# Side-chain substitutions in a minibinder against a helix-turn-helix protein

The binder covers a mostly helical surface that runs from the target's amino terminus across a series of nonpolar side chains, interspersed with polar and charged ones. The target is a helix-turn-helix protein, or one domain of it, from the Terrabacteria group, and the binder is a 93-residue minibinder.

Target sequence: MNWKEAKKIIASDPEVAQALKENEVEYKIIMQVLNARLEKKMTQKDLAVLANTQQANIARLESGKSNPSVNFLSKVAKGLGKKLEIRFV

Starting binder: MKKILEQLKEIRKEVLEALDNGEDVFYATLKTKQGDINFKFAFKEENGQKFIYISLLDDETGEYDDENPMKVHILKLREGPEDSLIKILLLNQ

Backbone model:
């Protein structure tokens, strides 16, 4: 079985399809933070220091256990050396 | 049959346990109505960072296709959401 076939089978499951639709924006935010942190070879603690917050707050953000404020996301973006940009499409 | 969501969450836990136990590879099967999807998770360290290379069993050869793996940073599983494996498999391009 190749990846195209495997993805089609998994994505066709109704519960999987529903899970993908739910929290799509939240997941995109989480992955952008995680990817940026890992690209810079930072620990969660390293990012927390730079974002002027606690490691636990970074952990909750990246694990999907929080609903972050815009202000908190802005602090995280600064800690990553990035600007927070929001677009409505 | 266990739901696909629950199987993938369970596979995530098992993959992380195998890594913590010092295994070089872990095999898992996702059971679906359309047939079994057989995964090989190979653990590799590159430039001081740990990655998982995920290969599928090729039904025609009976061998895992290590030439077309999905490469994942281990911390996306360990530090990401509980359902991260599902989204990595489906949304990683």
């Amino acid at each position: 079985m190749n990846w195209k076939e495997a993805k089609k089978i998994i994505a066709s499951d109704p519960e999987v399809a529903q899970a993908l639709k739910e929290n799509e924006v939240e997941y995109k935010i989480i992955m952008q933070v995680l990817n940026a942190r890992l690209e810079k070879k930072m620990t969660q603690k390293d990012l927390a220091v730079l974002a002027n917050t606690q490691q636990a707050n970074i952990a909750r953000l990246e694990s999907g256990k929080s609903n972050p404020s815009v202000n908190f996301l802005s602090k995280v973006a600064k800690g990553l050396g990035k600007k927070l940009e929001i677009r409505f499409v | 049959m266990k739901k696909i969501l629950e199987q993938l969450k369970e596979i995530r836990k098992e993959v992380l346990e195998a890594l913590d136990n010092g295994e070089d590879v872990f095999y898992a099967t996702l059971k679906t109505k359309q047939g079994d999807i057989n995964f090989k998770f190979a653990f590799k360290e590159e430039n001081g960072q740990k990655f998982i290379y995920i290969s599928l069993l090729d039904d025609e050869t009976g061998e895992y296709d290590d030439e077309n793996p999905m490469k994942v940073h281990i911390l996306k599983l360990r530090e990401g959401p509980e359902d991260s494996l599902i989204k990595i498999l489906l949304l990683n391009q």

Every structure and outcome here comes from computation, not from measurement. Each step is compared with the working design, the best one so far.

## Step 1. L56R, G80F, L91P

Together, L56R, G80F and L91P give a poorer predicted binder. Binder R56 stays against target W3 and hydrogen-bonds to the target M1 backbone, while the new phenylalanine reaches target Y27, I30 and M31. The proline, however, loses leucine's contact with target Y27 and may distort the binder's third helix. The starting design is retained.

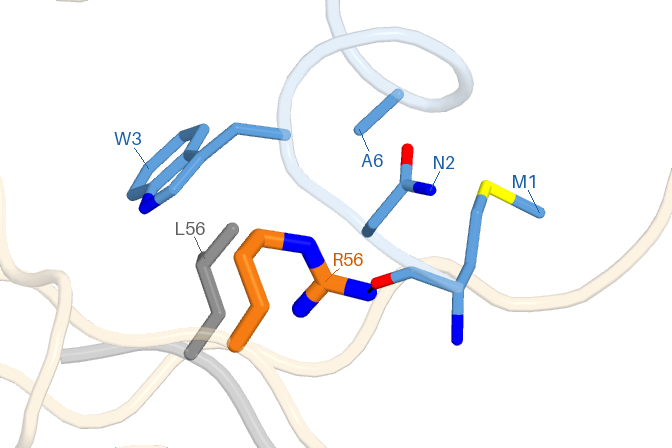
L56R beside target M1, N2 and W3, with the old side chain gray, the new one orange and target residues blue. Only one of the repeated predictions is pictured each time, with dashes for its possible hydrogen bonds; only those that persist from model to model count as bonds in the text.

## Step 2. S55W, L57W, E79Y

S55W, L57W and E79Y leave predicted affinity about the same and are dropped. Binder position 55 still only grazes target W3, and position 57 bonds to target M1 through its backbone with either side chain. The tyrosine trades a salt bridge with target R37, and possible repulsion from target E62, for a backbone hydrogen bond with target S63.

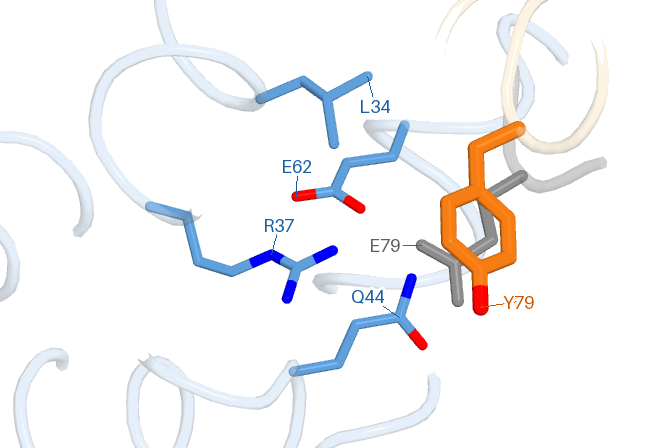
E79Y near target L34, R37, Q44 and E62.

## Step 3. N68Q, E79K, D83I, K87F

With N68Q, E79K, D83I and K87F, predicted affinity increases, and all four enter the working design. Binder F87 keeps lysine's contacts with target L20 and Y27 and adds target N23 and E24. Binder I83 also meets target N23, where aspartate had no stable partner. Binder Q68 preserves a backbone hydrogen bond to target W3, and binder K79 gives up the salt bridge. Broader nonpolar packing plausibly contributes, though no substitution is isolated.

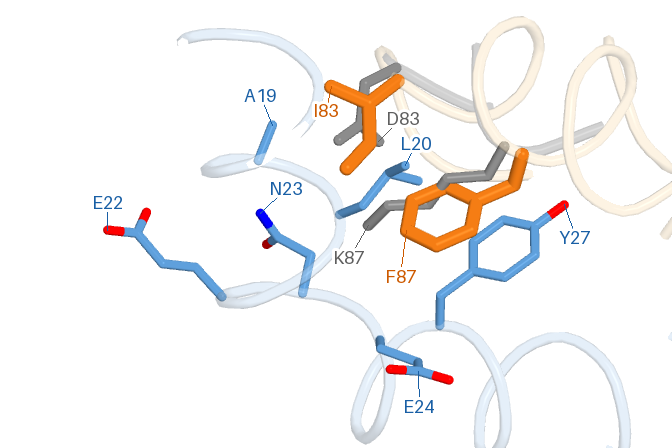
K87F and D83I with target L20, N23, E24 and Y27.

## Step 4. L89Y

L89Y is computed to be unfavorable and is discarded. Both side chains rest on target W3 from the binder's third helix, but contacts with target M1, N23 and S63 disappear elsewhere. The bulkier, more rigid ring may shift the binder.

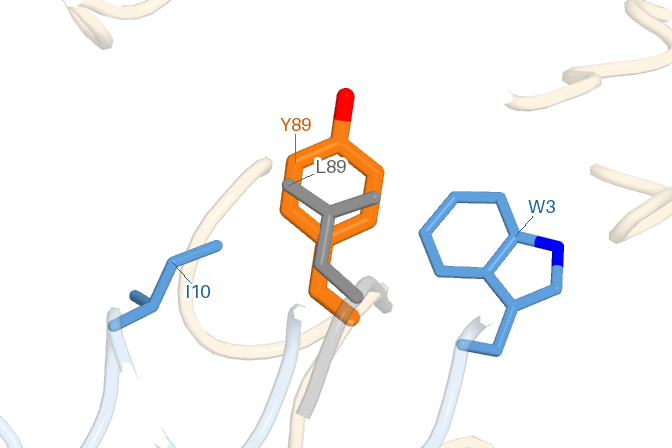
L89Y beside target W3 and I10.

## Step 5. L8I, F87L, L90N

L8I, F87L and L90N are predicted to diminish binding and are not kept. Binder L87 loses target L20 and E24, and binder N90 loses target K7, I10 and A11. Binder position 8 was already marginal. Smaller or more polar side chains probably cover this surface less well.

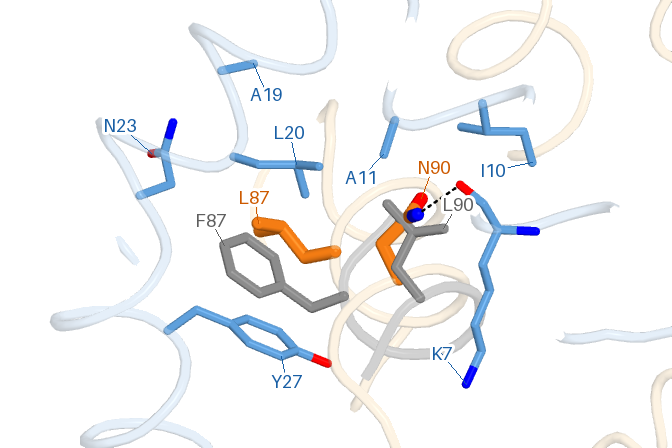
F87L and L90N with target K7, I10, A11, L20 and Y27.

## Step 6. L75E

L75E is predicted to boost binding and joins the working design. In the binder's second helix, glutamate preserves leucine's contact with target L38 and adds a salt bridge with target R37. Its methylene groups appear to supply the packing while its carboxylate reaches the positive charge.

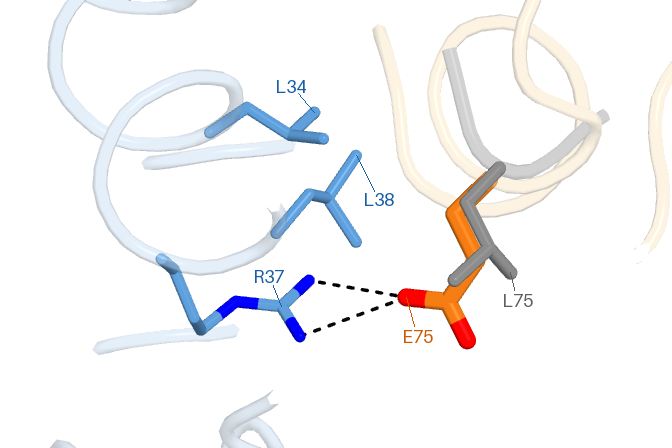
L75E beside target L34, R37 and L38.

## Step 7. R78K

R78K is computed to be neutral and is left out. Neither basic side chain makes lasting contact with the target from this second-helix position.

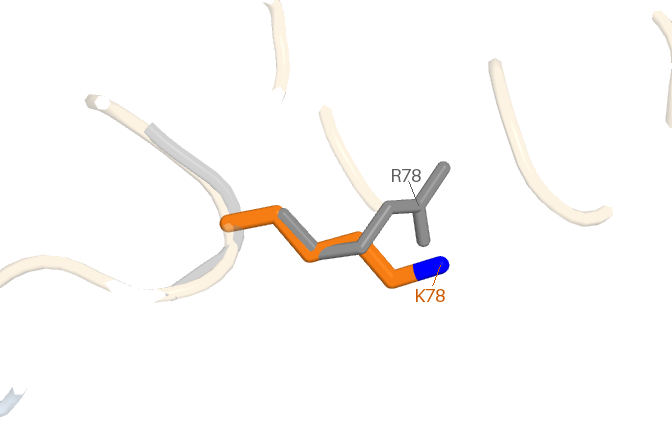
R78K, with no target residue close enough to draw.

## Step 8. F39N, K76R, I88L, L90M

Predicted affinity decreases with F39N, K76R, I88L and L90M, so the working design stands. In the binder's second strand, asparagine largely surrenders phenylalanine's packing against target W3. This is the likeliest cause, since binder R76 still hydrogen-bonds to target N35, binder M90 keeps leucine's partners, and binder position 88 remains peripheral.

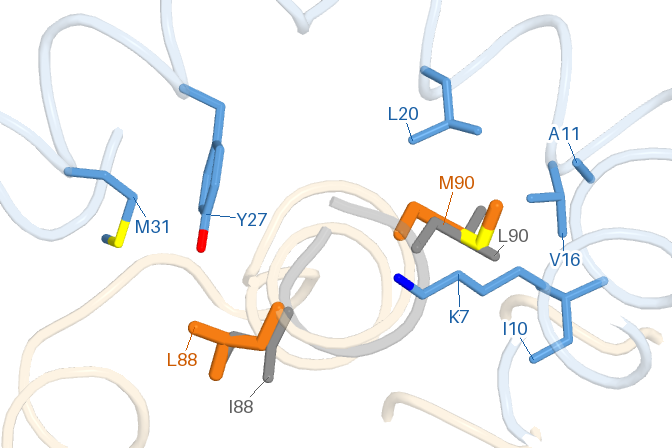
L90M and I88L with target K7, I10, A11, L20 and Y27.

## Step 9. Q49E, E75G, P81A, I88L

Q49E, E75G, P81A and I88L make a far poorer predicted binder and are rejected. Glycine removes both the salt bridge to target R37 and the packing against target L38, and may loosen the helix. Alanine withdraws a binder loop contact from target Y27 and I30. The other two positions had little contact to lose.

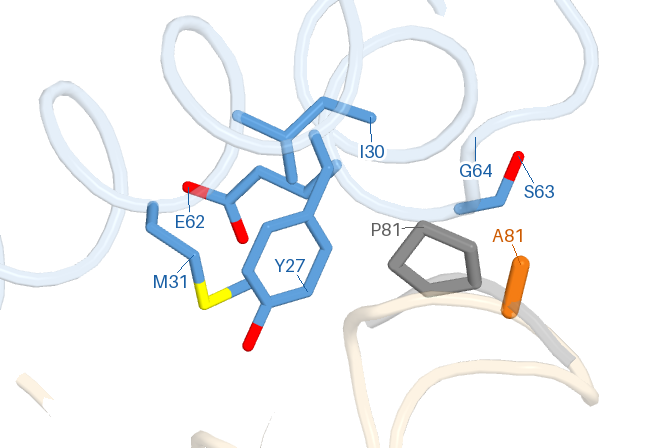
P81A near target Y27, I30, S63 and G64.

## Step 10. L91F

L91F is expected neither to help nor to hurt, and the working design is unchanged. The ring reaches target L20, whereas leucine had no persistent contact, so an added contact need not improve the prediction.

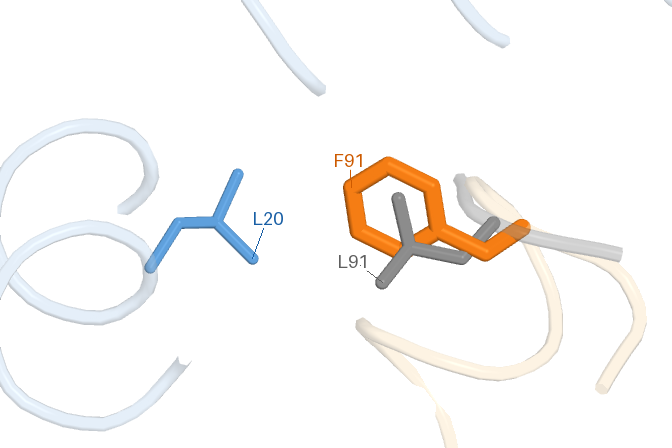
L91F beside target L20.

## Step 11. L57V, E75D, K79L

L57V, E75D and K79L are expected to hurt binding and are set aside. Aspartate still touches target L38 but lacks the salt bridge to target R37 in this model. Binder L79 lets go of most of its contact with target Q44, while binder V57 retains the backbone bond to target M1.

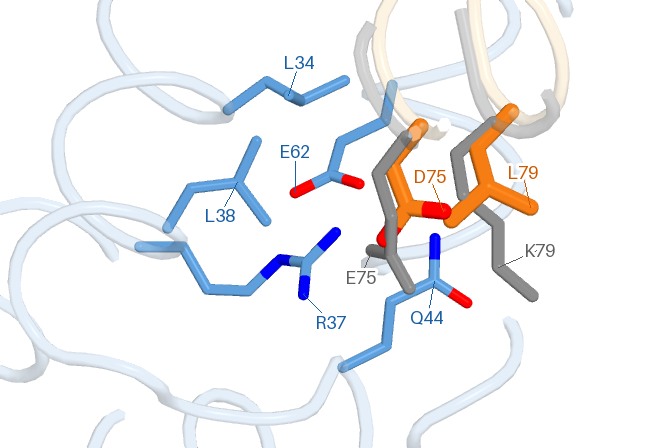
K79L and E75D with target R37, L38 and Q44.

## Step 12. L5F, L89I, N92K

After L5F, L89I and N92K, predicted affinity is essentially unchanged, and none is carried forward. Binder F5 settles more fully against target E15, V16 and A19, and binder I89 keeps target W3 while adding target I10. Binder K92 has no stable partner. Contacts lost elsewhere, including that of binder F87 with target E24, may offset the gains.

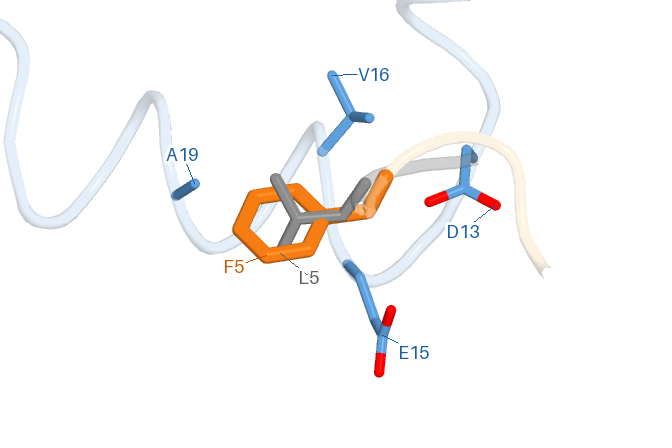
L5F beside target E15, V16 and A19.

## Step 13. K3L, L89R, L90R

The combination of K3L, L89R and L90R is computed to be unfavorable and is dropped. Binder L3 forfeits a salt bridge with target E15. Both arginines pair with target E24, abandoning the leucines' partners, among them target W3, I10 and L20. The new charge pairs apparently cannot repay these losses, and binder R90 also lies near the like charge of target K28.

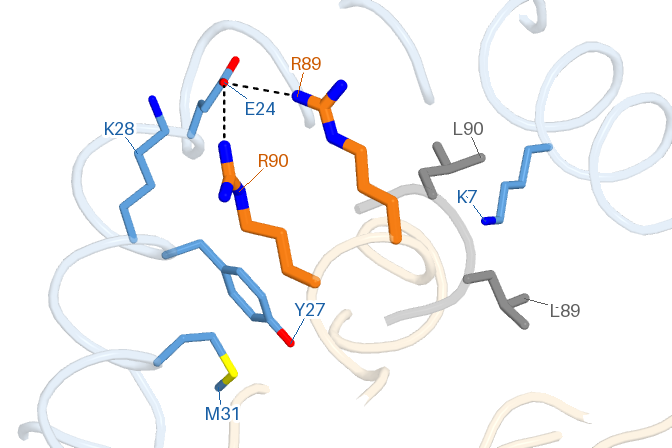
L90R and L89R near target E24, Y27 and K28, with the old binder laid onto the new pose.

## Step 14. L89M

L89M gives a comparable predicted binder and is not adopted. Methionine lies against target W3 as leucine does, suggesting that a flexible nonpolar chain fits here more readily than tyrosine.

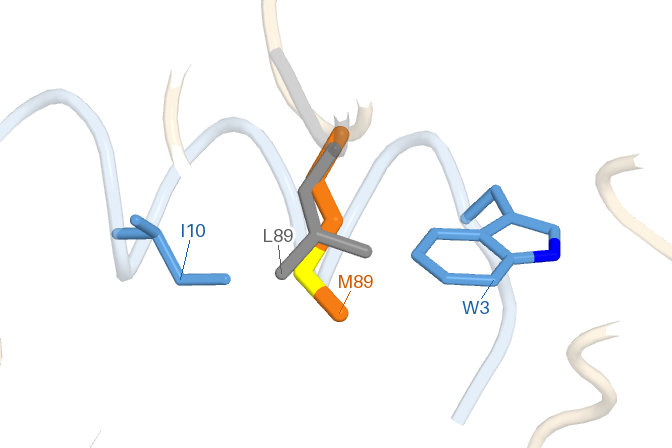
L89M beside target W3 and I10.

## Step 15. I74V, R78K, L91F

I74V, R78K and L91F yield a better predicted binder, which becomes the working design. Binder F91 and I86 both gain contact with target L20, while binder positions 74 and 78 stay off the interface. R78K and L91F were each neutral alone, which points to I74V or to the combination, but the contacts do not explain the gain.

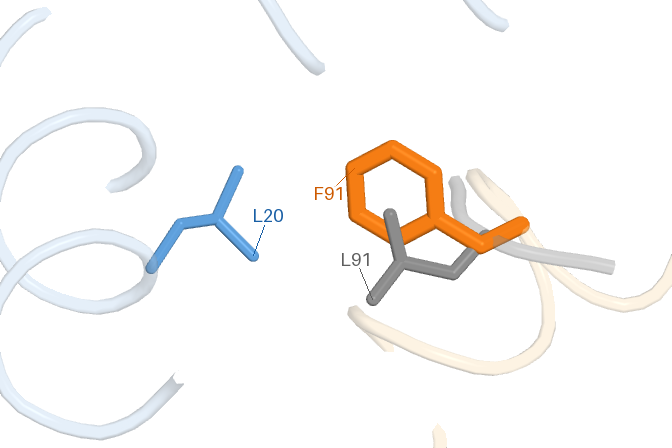
L91F next to target L20.

## Step 16. P81V, I83L, F87Y

P81V, I83L and F87Y are predicted to diminish binding and are discarded. Valine only brushes target Y27 and I30, where proline packed. Tyrosine hydrogen-bonds to the backbone of target L20 and N23 but no longer packs against target N23 or E24, and binder L90 loses target L20. These losses seem to outweigh the new bonds and the added contact of binder L83 with target A19.

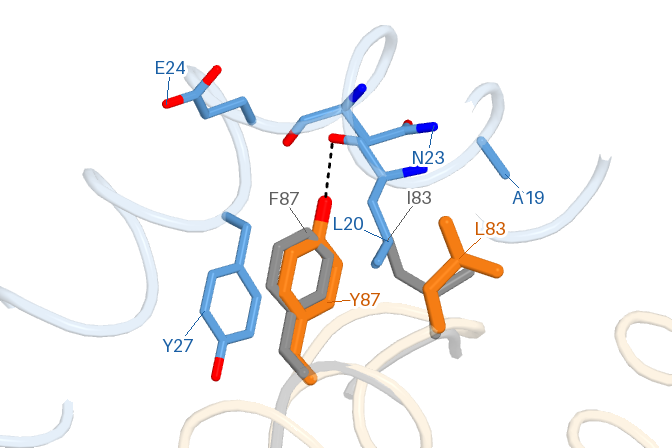
F87Y and I83L with target A19, L20, N23, E24 and Y27.

## Step 17. E75D, K76P, K79F, L90K

With E75D, K76P, K79F and L90K, predicted affinity decreases sharply, and the set is rejected. Binder K90 loses target K7, I10 and A11. Proline exchanges the hydrogen bond to target N35 for contact with target M31 and L38, and may strain the second helix. These two are the likelier causes, because aspartate does bridge to target R37 here and binder F79 keeps lysine's contacts.

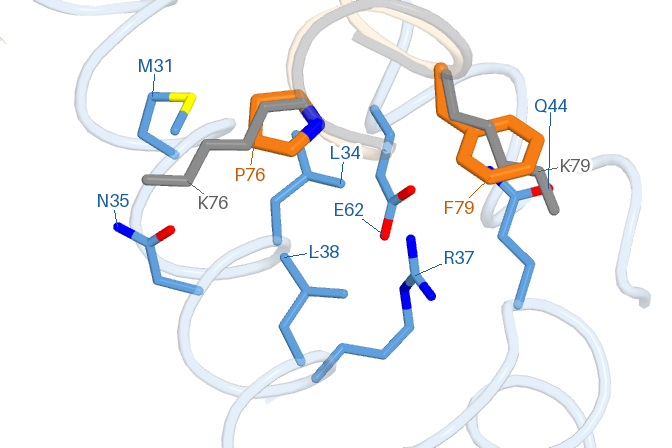
K79F and K76P with target M31, N35, L38 and Q44.

## The final design

The best design comes from step 15 and is a far better predicted binder than the start, with a confidently modelled interface. It carries N68Q, I74V, L75E, R78K, E79K, D83I, K87F and L91F.

Final binder: MKKILEQLKEIRKEVLEALDNGEDVFYATLKTKQGDINFKFAFKEENGQKFIYISLLDDETGEYDDEQPMKVHVEKLKKGPEISLIFILLFNQ

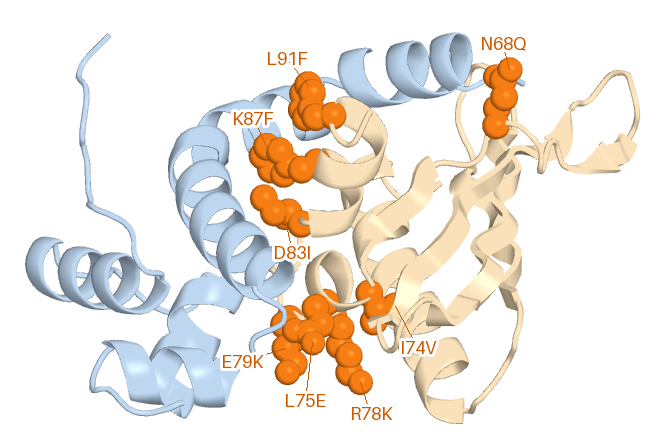
The final complex, with the target pale blue, the binder pale orange and side chains that differ from the start as orange spheres.

## What this target wants from a binder

The predictions favor nonpolar cover for target W3, supplied by binder F39, I54, L56, M70 and L89, and for target I10, supplied by binder L30, I37 and L90. Binder position 89 accepts leucine, methionine and apparently isoleucine, but tyrosine is disfavored. Leucine is the safest choice at binder position 90, although its replacements all came with other substitutions.

Along the target helix from L20 to I30, the favored designs place a proline at binder position 81, an isoleucine at 83 and a phenylalanine at 87. The clearest single predicted gain is glutamate at binder position 75, which pairs with target R37 while resting on target L38.

The predictions argue against polar or charged side chains at binder positions 39, 89 and 90, even when new salt bridges form, and against putting proline or glycine into the contacting helices. Both cautions rest mainly on combined substitutions.